Scientist: The target is a DUF985 domain-containing protein from Actinomycetes.

Target sequence: MTDEQTPDARPARARELDLAPHPEGGWFRRVYTASHGLDTSNGRRPAATLIHFYLQQHEHAAWHRVSSDEVWLWHGPAPLDVHLGGTGEQPRTETVVRLDAPGTPGAVQQMLVPAGVWQQSVPAEADASARPEGRRLDDHGVLVSCLVTPGFDFADWQLEANTVNPG

Starting binder: SDAEDDARQMVNFLRRKLAQARKAMADGDKKRAKKLKQYLAIVSKKYKQLPYYQKVPVSEATKELLRQIEEVLAQ

Predicted structure:
Amino acid sequence: MTDEQTPDARPARARELDLAPHPEGGWFRRVYTASHGLDTSNGRRPAATLIHFYLQQHEHAAWHRVSSDEVWLWHGPAPLDVHLGGTGEQPRTETVVRLDAPGTPGAVQQMLVPAGVWQQSVPAEADASARPEGRRLDDHGVLVSCLVTPGFDFADWQLEANTVNPG
Amino acid sequence: SDAEDDARQMVNFLRRKLAQARKAMADGDKKRAKKLKQYLAIVSKKYKQLPYYQKVPVSEATKELLRQIEEVLAQ
Repeated sequence: MTDEQTPDARPARARELDLAPHPEGGWFRRVYTASHGLDTSNGRRPAATLIHFYLQQHEHAAWHRVSSDEVWLWHGPAPLDVHLGGTGEQPRTETVVRLDAPGTPGAVQQMLVPAGVWQQSVPAEADASARPEGRRLDDHGVLVSCLVTPGFDFADWQLEANTVNPG
Repeated sequence: SDAEDDARQMVNFLRRKLAQARKAMADGDKKRAKKLKQYLAIVSKKYKQLPYYQKVPVSEATKELLRQIEEVLAQ
């Protein structure tokens, strides 16, 4: 039962890491679920979950929020702007945090999005001089890991649907 | 598996949103119904795009849920 019914049209990086489409946009796969659980106001959850998450240069993670803390860990190669949109009923950008390579002025390699804070993630244009020969020419996207604690569940998730990429 | 857990959570989410959408429609709350239909469209499309092996086994209840979502989205 490994035969697929349709050709695999995923971006090369998503195919390599076996990532699936995320409802926010982009591509993800859960790679770790903690064996210990925690009780939360929305039910029992794993203590933590971790995903790989990938965005092509034209994609974005739509405005969303979760009831847990989320840590973004940058793997590159493109920079990623994480927009923090407050805790109100509707998001709007209040702060932008740039994830990028170590040594890049004004950038970090990991960041916390506190529980309940709206977030939107948008790849930034990669510096052409930072793409040495031997890298894939079509890989202008960005891979991250996202750690969520207590662990992620769609019951804790809210999406601003009108900000989702059409395709 | 971890991937199967995500698929199951999407199904549970869709079931909840379908019930909420039907209630909003019955109440005449067109704005709320429209937002709930957007959730149904987005998440059901992404669920269908998941690799086959992440969704095994697809129950008869899940197949019926997807049919009902299609009916609601067509209205």

All structures and binding effects discussed here are computed predictions, not experimental measurements.

What happens with the binder variant M10F/L50W?

Colleague: The score is essentially unchanged, so the starting binder remains the parent sequence. In helix 1, M10 rests against target P23, F28 and F154, whereas phenylalanine meets P21, H22 and P23 in a different binding pose. In helix 2, L50 only grazes target A20 and P21, while tryptophan packs against both and reaches R10. These gains and losses may cancel.

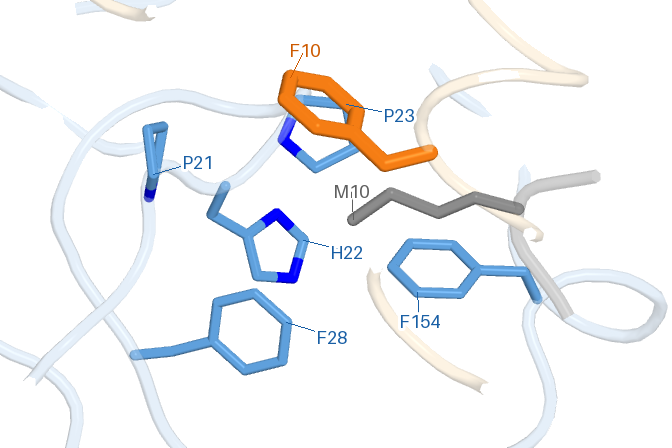
M10F is shown with the old side chain in gray, the new one in orange, and target P21, H22, P23, F28 and F154 in blue. Only one of the repeated predictions is pictured each time, with dashes for its possible hydrogen bonds; the text counts only contacts that most of the models share.

Scientist: How does Q9D/Q54Y fare?

Colleague: It is predicted to weaken binding greatly. Binder Q9 lies against target D153 and F154 and hydrogen-bonds to the F154 backbone. The shorter aspartate keeps no stable contact, perhaps partly because D153 repels it. Binder Y54 settles onto target A20, and its neighbors Y52 and Y53 gain contacts, but these apparently cannot compensate.

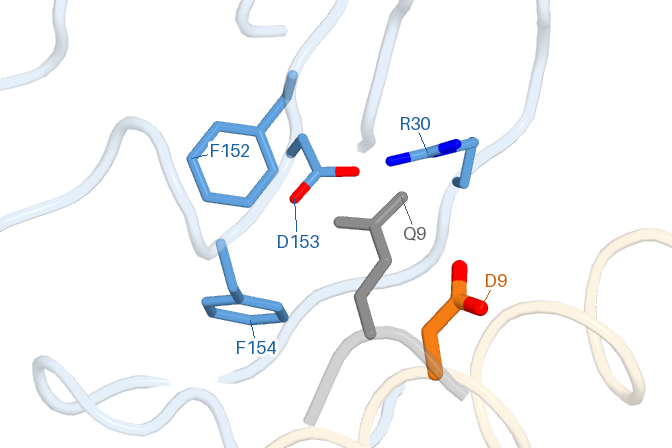
Q9D is shown with target R30, F152, D153 and F154.

Scientist: And Y39R/Q49A, both in helix 2?

Colleague: The modelled interface deteriorates sharply. Binder Y39 sits against target W157 and L159 and hydrogen-bonds to the L159 backbone, while Q49 brushes target P21. The variant cannot be placed reliably, so its contacts are unknown. A charged arginine may suit that hydrophobic patch poorly, although the two replacements are not separated.

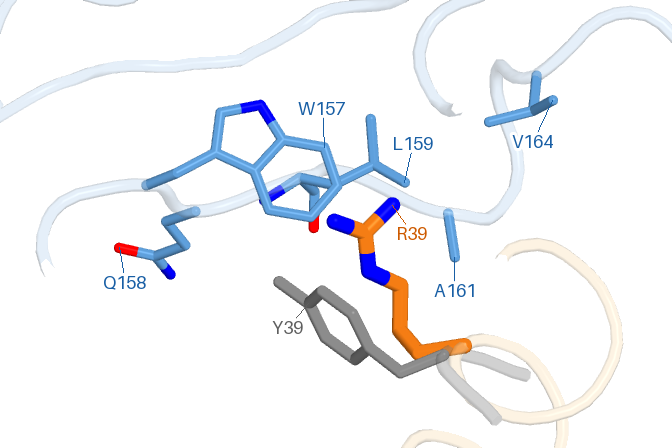
Y39R is overlaid on the parent's pose, beside target W157, L159 and A161.

Scientist: What does Q9V/K35H do?

Colleague: It is computed to be unfavorable. Valine still touches target D153 and F154, but its side chain cannot form glutamine's hydrogen bond. Binder position 35 has no lasting contact with either residue in place. The missing polar group may contribute, as may binder Q38 leaving target A161, despite some new contacts elsewhere.

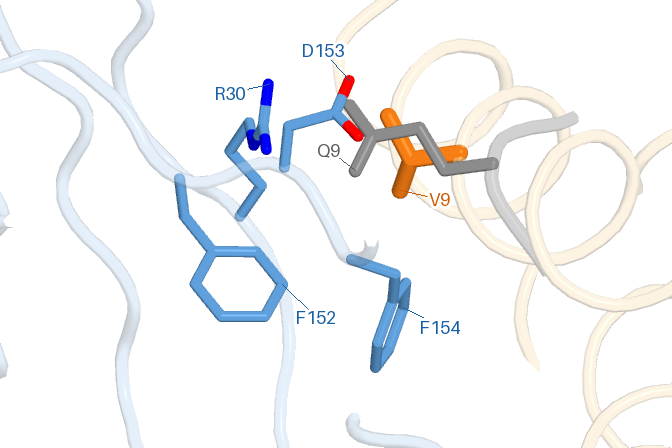
Q9V appears alongside target R30, F152, D153 and F154.

Scientist: What about L50I/Q54S?

Colleague: That variant is inferior by the score. Isoleucine packs against target A20, replacing leucine's light touch on A20 and P21. Serine at binder position 54 still skims A20 but loses glutamine's faint contact with target D18. Such small differences do not clearly explain the decline.

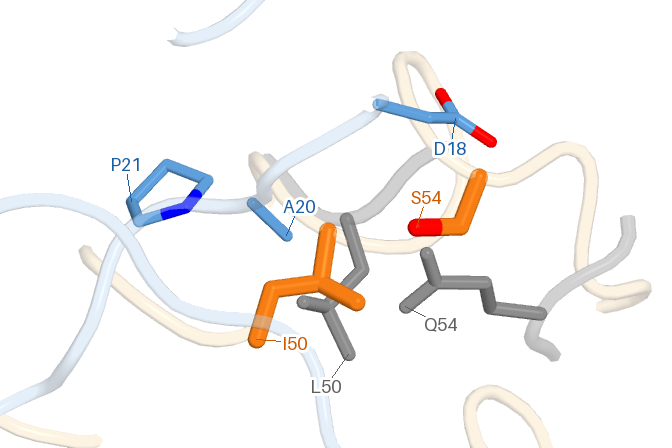
L50I/Q54S is drawn with target D18, A20 and P21.

Scientist: How does the binder respond to F13A/L50A?

Colleague: Predicted binding weakens substantially. The ring of binder F13 lies against target F154 and W157, but alanine reaches only F154. Binder A50 just grazes target A20. The pose shifts, and binder Y39 loses its hold on target L159. Since L50 has little contact to lose, removing the aromatic ring is the likelier cause.

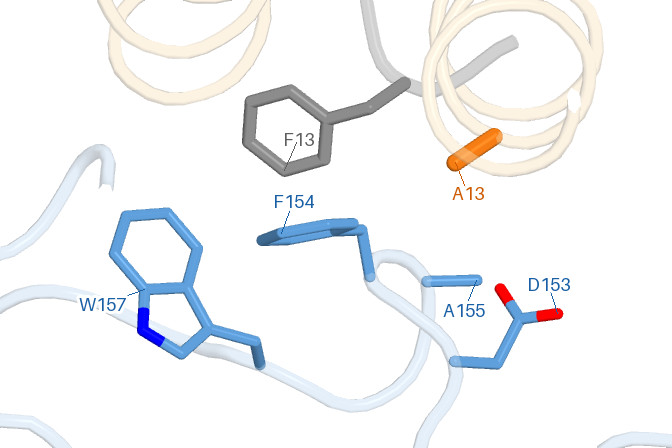
F13A is shown with target D153, F154, A155 and W157.

Scientist: What is the prediction for R16L/V43Y?

Colleague: It is computed to be strongly unfavorable. In the parent sequence, R16 leans on target A155, and V43 fits against target P23 and W157. No dependable pose emerges for the variant. Tyrosine may be too bulky for valine's place, though losing the arginine could also matter.

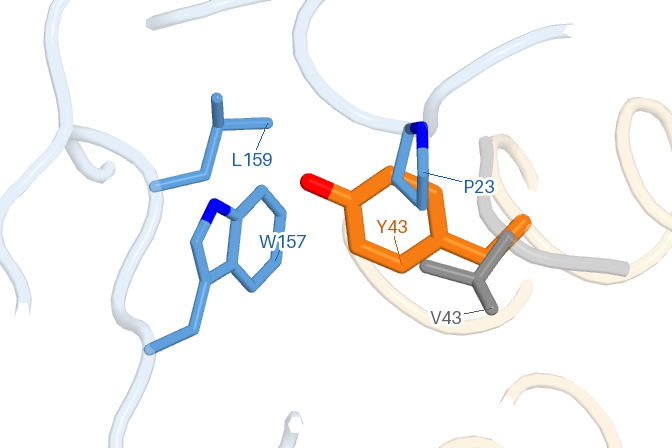
V43Y is pictured with target P23, W157 and L159.

Scientist: And A3D/Y39I?

Colleague: The modelled interface improves greatly, and this becomes the parent sequence. Binder A3 has no stable contact, whereas aspartate forms a salt bridge with the positively charged target R29. Isoleucine gives up tyrosine's packing and hydrogen bond, only brushing target L159 and A161. Binder L50 now meets target F28, while D6, Q38 and V43 each lose some packing. The new charge pair is a plausible benefit, but neither replacement can be credited alone.

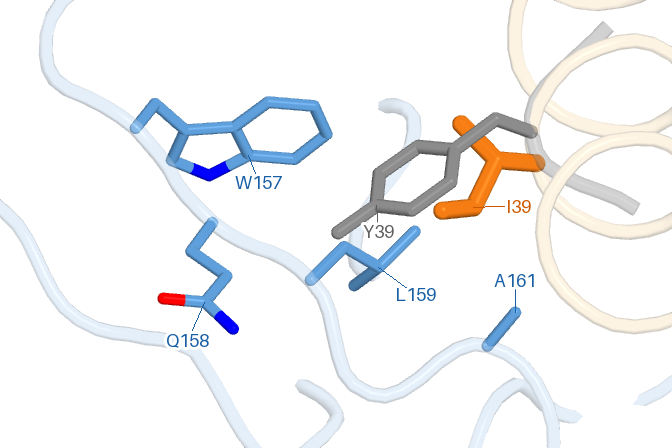
Y39I is shown with target W157, Q158, L159 and A161.

Scientist: From that parent sequence, what does D6G/K46R do?

Colleague: It is far inferior by the score. Glycine removes the salt bridge from binder D6 to target R30 and may loosen the helix. Arginine keeps lysine's hydrogen bond to the target H22 backbone and adds one to G26, but no longer packs against H22 or P23. The pose moves, breaking the link from binder R16 to target A155 and the hydrogen bonds from binder Q9 and K45.

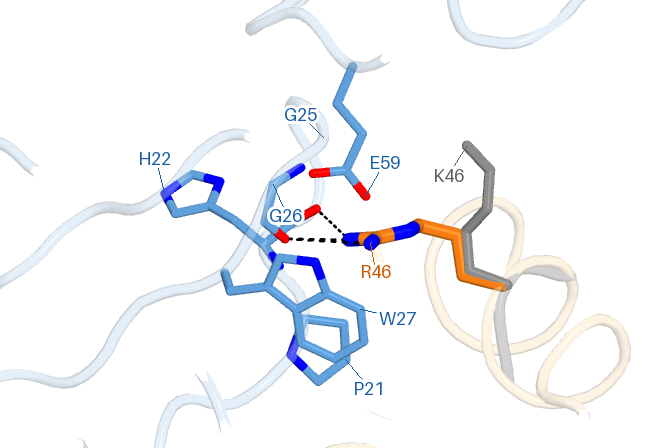
K46R is shown near target P21, H22, G25 and G26, with the old binder overlaid on the new pose.

Scientist: How about D2L/Q38L?

Colleague: It is computed to be roughly neutral, so the parent sequence stays. Leucine at binder position 2 loses the hydrogen bond to target T33 and most contact with R30, while L38 packs more closely against target A161 and N162, possibly compensating. The salt bridge from binder D3 to target R29 also disappears, so it seems dispensable in this setting.

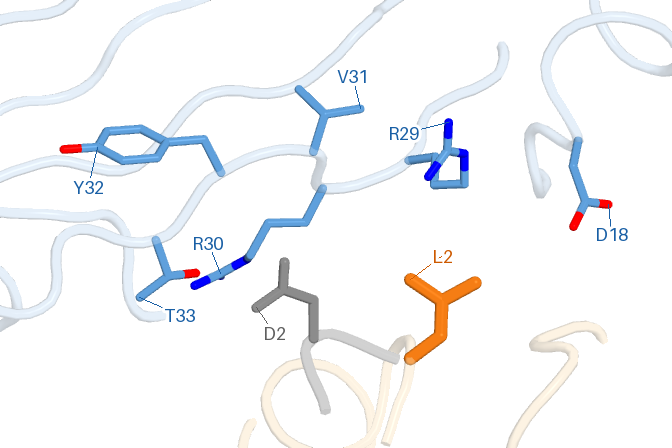
D2L appears with target R29, R30, V31 and T33.

Scientist: What comes of Q9W/K45R?

Colleague: The pair is predicted to weaken binding severely. Binder Q9 and K45 hydrogen-bond to the target backbone at F154 and G167, respectively. The variant's placement is too uncertain to assign new contacts. Tryptophan may crowd the site beside target D153 and F154, but the arginine could share responsibility.

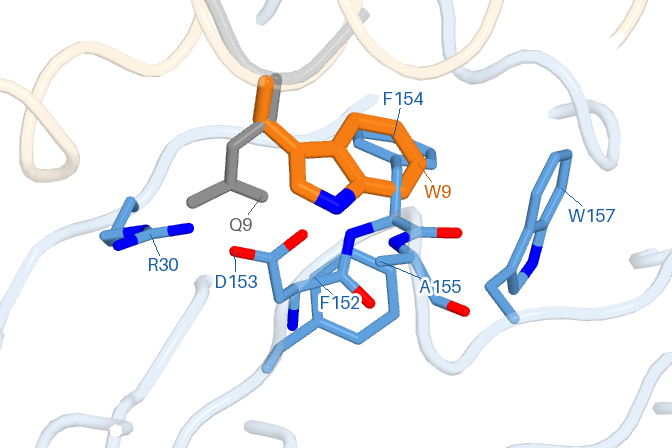
Q9W is overlaid on the parent's pose, near target R30, D153, F154 and W157.

Scientist: And D2N/D6T, both in helix 1?

Colleague: This variant is superior by the score and is carried forward. Asparagine preserves the contact with target R30 and the hydrogen bond to T33, so neither requires a charge. Threonine exchanges the R30 salt bridge for packing against target F28, which may suit its methyl group. Binder V43 regains target P23, although Q9 loses its backbone hydrogen bond. This suggests that the D6G/K46R result reflects more than a missing salt bridge.

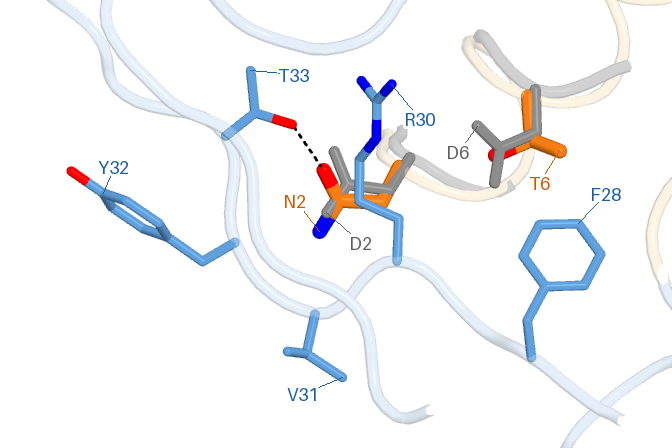
D2N/D6T is drawn with target F28, R30 and T33.

Scientist: What effect does D5E/K46F have?

Colleague: The modelled interface deteriorates markedly. Binder D5 only skims target R30, and the longer glutamate brings its negative charge close to target D153. Phenylalanine retains lysine's packing along target P21, H22 and P23 but cannot hydrogen-bond to the H22 backbone. Both charge repulsion and the lost bond are plausible costs.

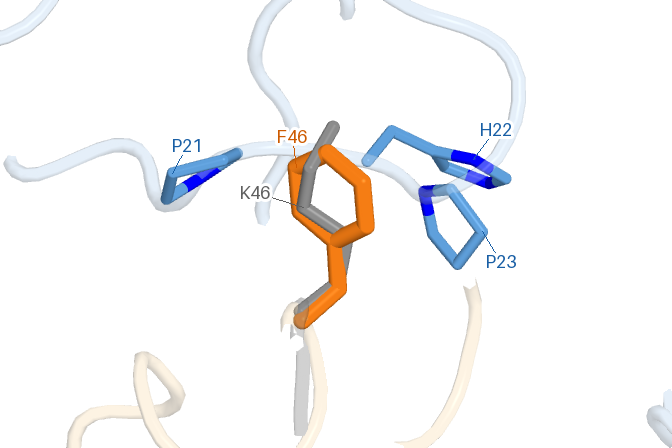
K46F is shown beside target P21, H22 and P23.

Scientist: How does Q38L/I39F compare?

Colleague: It is computed to be highly unfavorable. Both binder positions go from glancing contact to real packing, L38 against target V164 and F39 against target L159 and P166. However, the pose shifts, pulling binder I42 off target P23 and L159, and binder R16 off target A155. Since Q38L also occurs in a neutral variant, the larger ring is the more likely culprit, though it is not isolated.

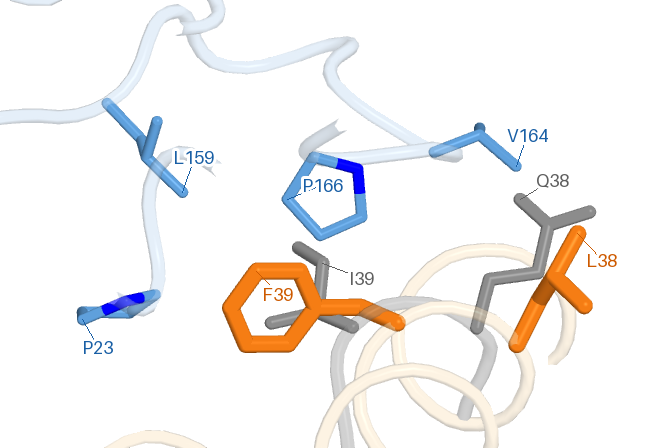
Q38L/I39F is shown with target P23, L159, V164 and P166, with the old binder superimposed on the new pose.

Scientist: What about D3A/I42G?

Colleague: Predicted binding becomes much weaker. Alanine removes the salt bridge to target R29. Binder I42 nestles among target P23, L159, A161 and V164, whereas glycine merely grazes N165. As the pose changes, binder V43 leaves target W157 and binder K46 loses its hydrogen bond. Removing a hydrophobic anchor probably matters, and glycine may also destabilize the helix.

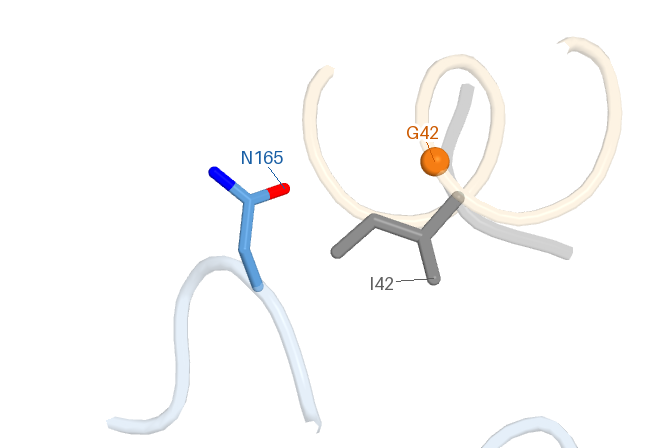
I42G appears with target N165, with the old binder placed on the new pose.

Scientist: What does N2P/M10I do?

Colleague: It is inferior by the score. Proline stays against target R30 but cannot keep the hydrogen bond to T33. Methionine spans target P23, F28 and F154, while the shorter, branched isoleucine reaches only F154. Binder I42 also loses target P23 and L159. These losses seem to outweigh a restored Q9 hydrogen bond and a salt bridge from binder K35 to target E160.

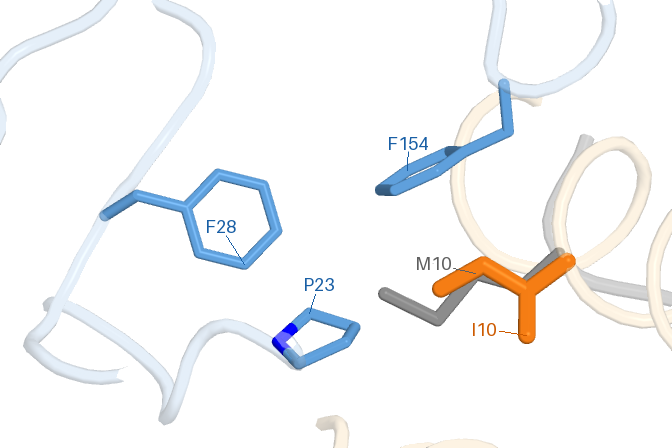
M10I is pictured with target P23, F28 and F154.

Scientist: And P51T/Q54L?

Colleague: It is predicted to strengthen binding, and both replacements are kept. Threonine gives up proline's contact with target A20. Leucine, replacing a glutamine with no stable contact, packs against target D18, A20 and R29. Binder L50 also gains target A20, and Y53 gains target D8 and R10, though M10 leaves target F28. Leucine may cover nonpolar parts of this surface, and removing proline may let the helix adjust, but their shares are unresolved.

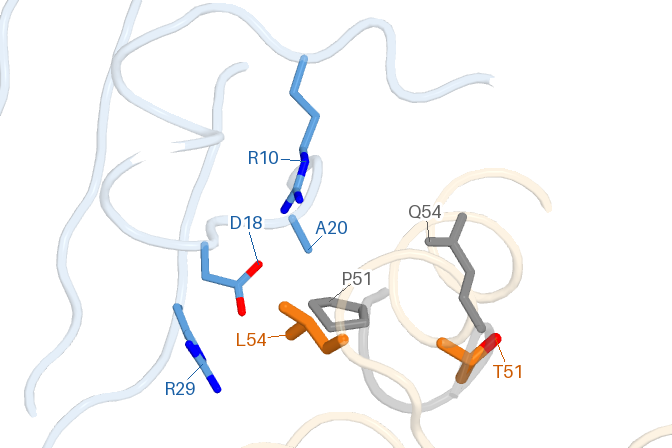
P51T/Q54L is shown with target R10, D18, A20 and R29, with the old binder overlaid on the new pose.

Scientist: Which design is best overall?

Colleague: The one carrying D2N/A3D/D6T/Y39I/P51T/Q54L. It is far superior to the starting binder by the score, and its interface is modelled with confidence.

Final binder: SNDEDTARQMVNFLRRKLAQARKAMADGDKKRAKKLKQILAIVSKKYKQLTYYLKVPVSEATKELLRQIEEVLAQ

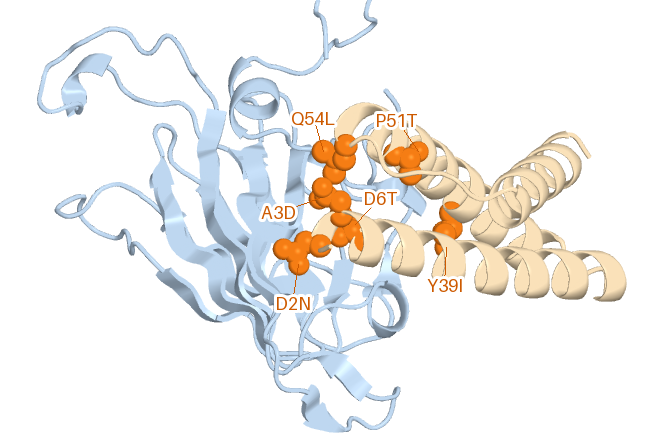
The final complex shows the target in pale blue, the binder in pale orange, and side chains that differ from the start as orange spheres.

Scientist: What does this target want from a binder?

Colleague: The predictions favor a hydrophobic center, with binder M10, aromatic F13, and branched I42 and V43 covering target P23, F154, W157 and L159. Beside it, they favor residues that both pack and hydrogen-bond: binder Q9, which in the final model bonds to target R30 and D153, and binder K46, which bonds to the target H22 backbone. Binder R16 adds packing against target A155.

Early in helix 1, the preferred combination is a hydrogen-bonding residue at position 2 for target T33, an acid at 3 for R29, and threonine at 6 for F28. In helix 2, it is isoleucine at 39 and threonine at 51, with L50, Y53 and L54 extending the packing around target R10 and A20.

Because every variant pairs two replacements, these preferences are inferences. With that caution, the predictions argue against stripping the side chains at binder positions 13 or 42, replacing Q9 or K46, or placing glycine at 6, glutamate at 5, tyrosine at 43, or arginine or phenylalanine at 39. They favor added contacts that leave the central hydrophobic packing largely in place.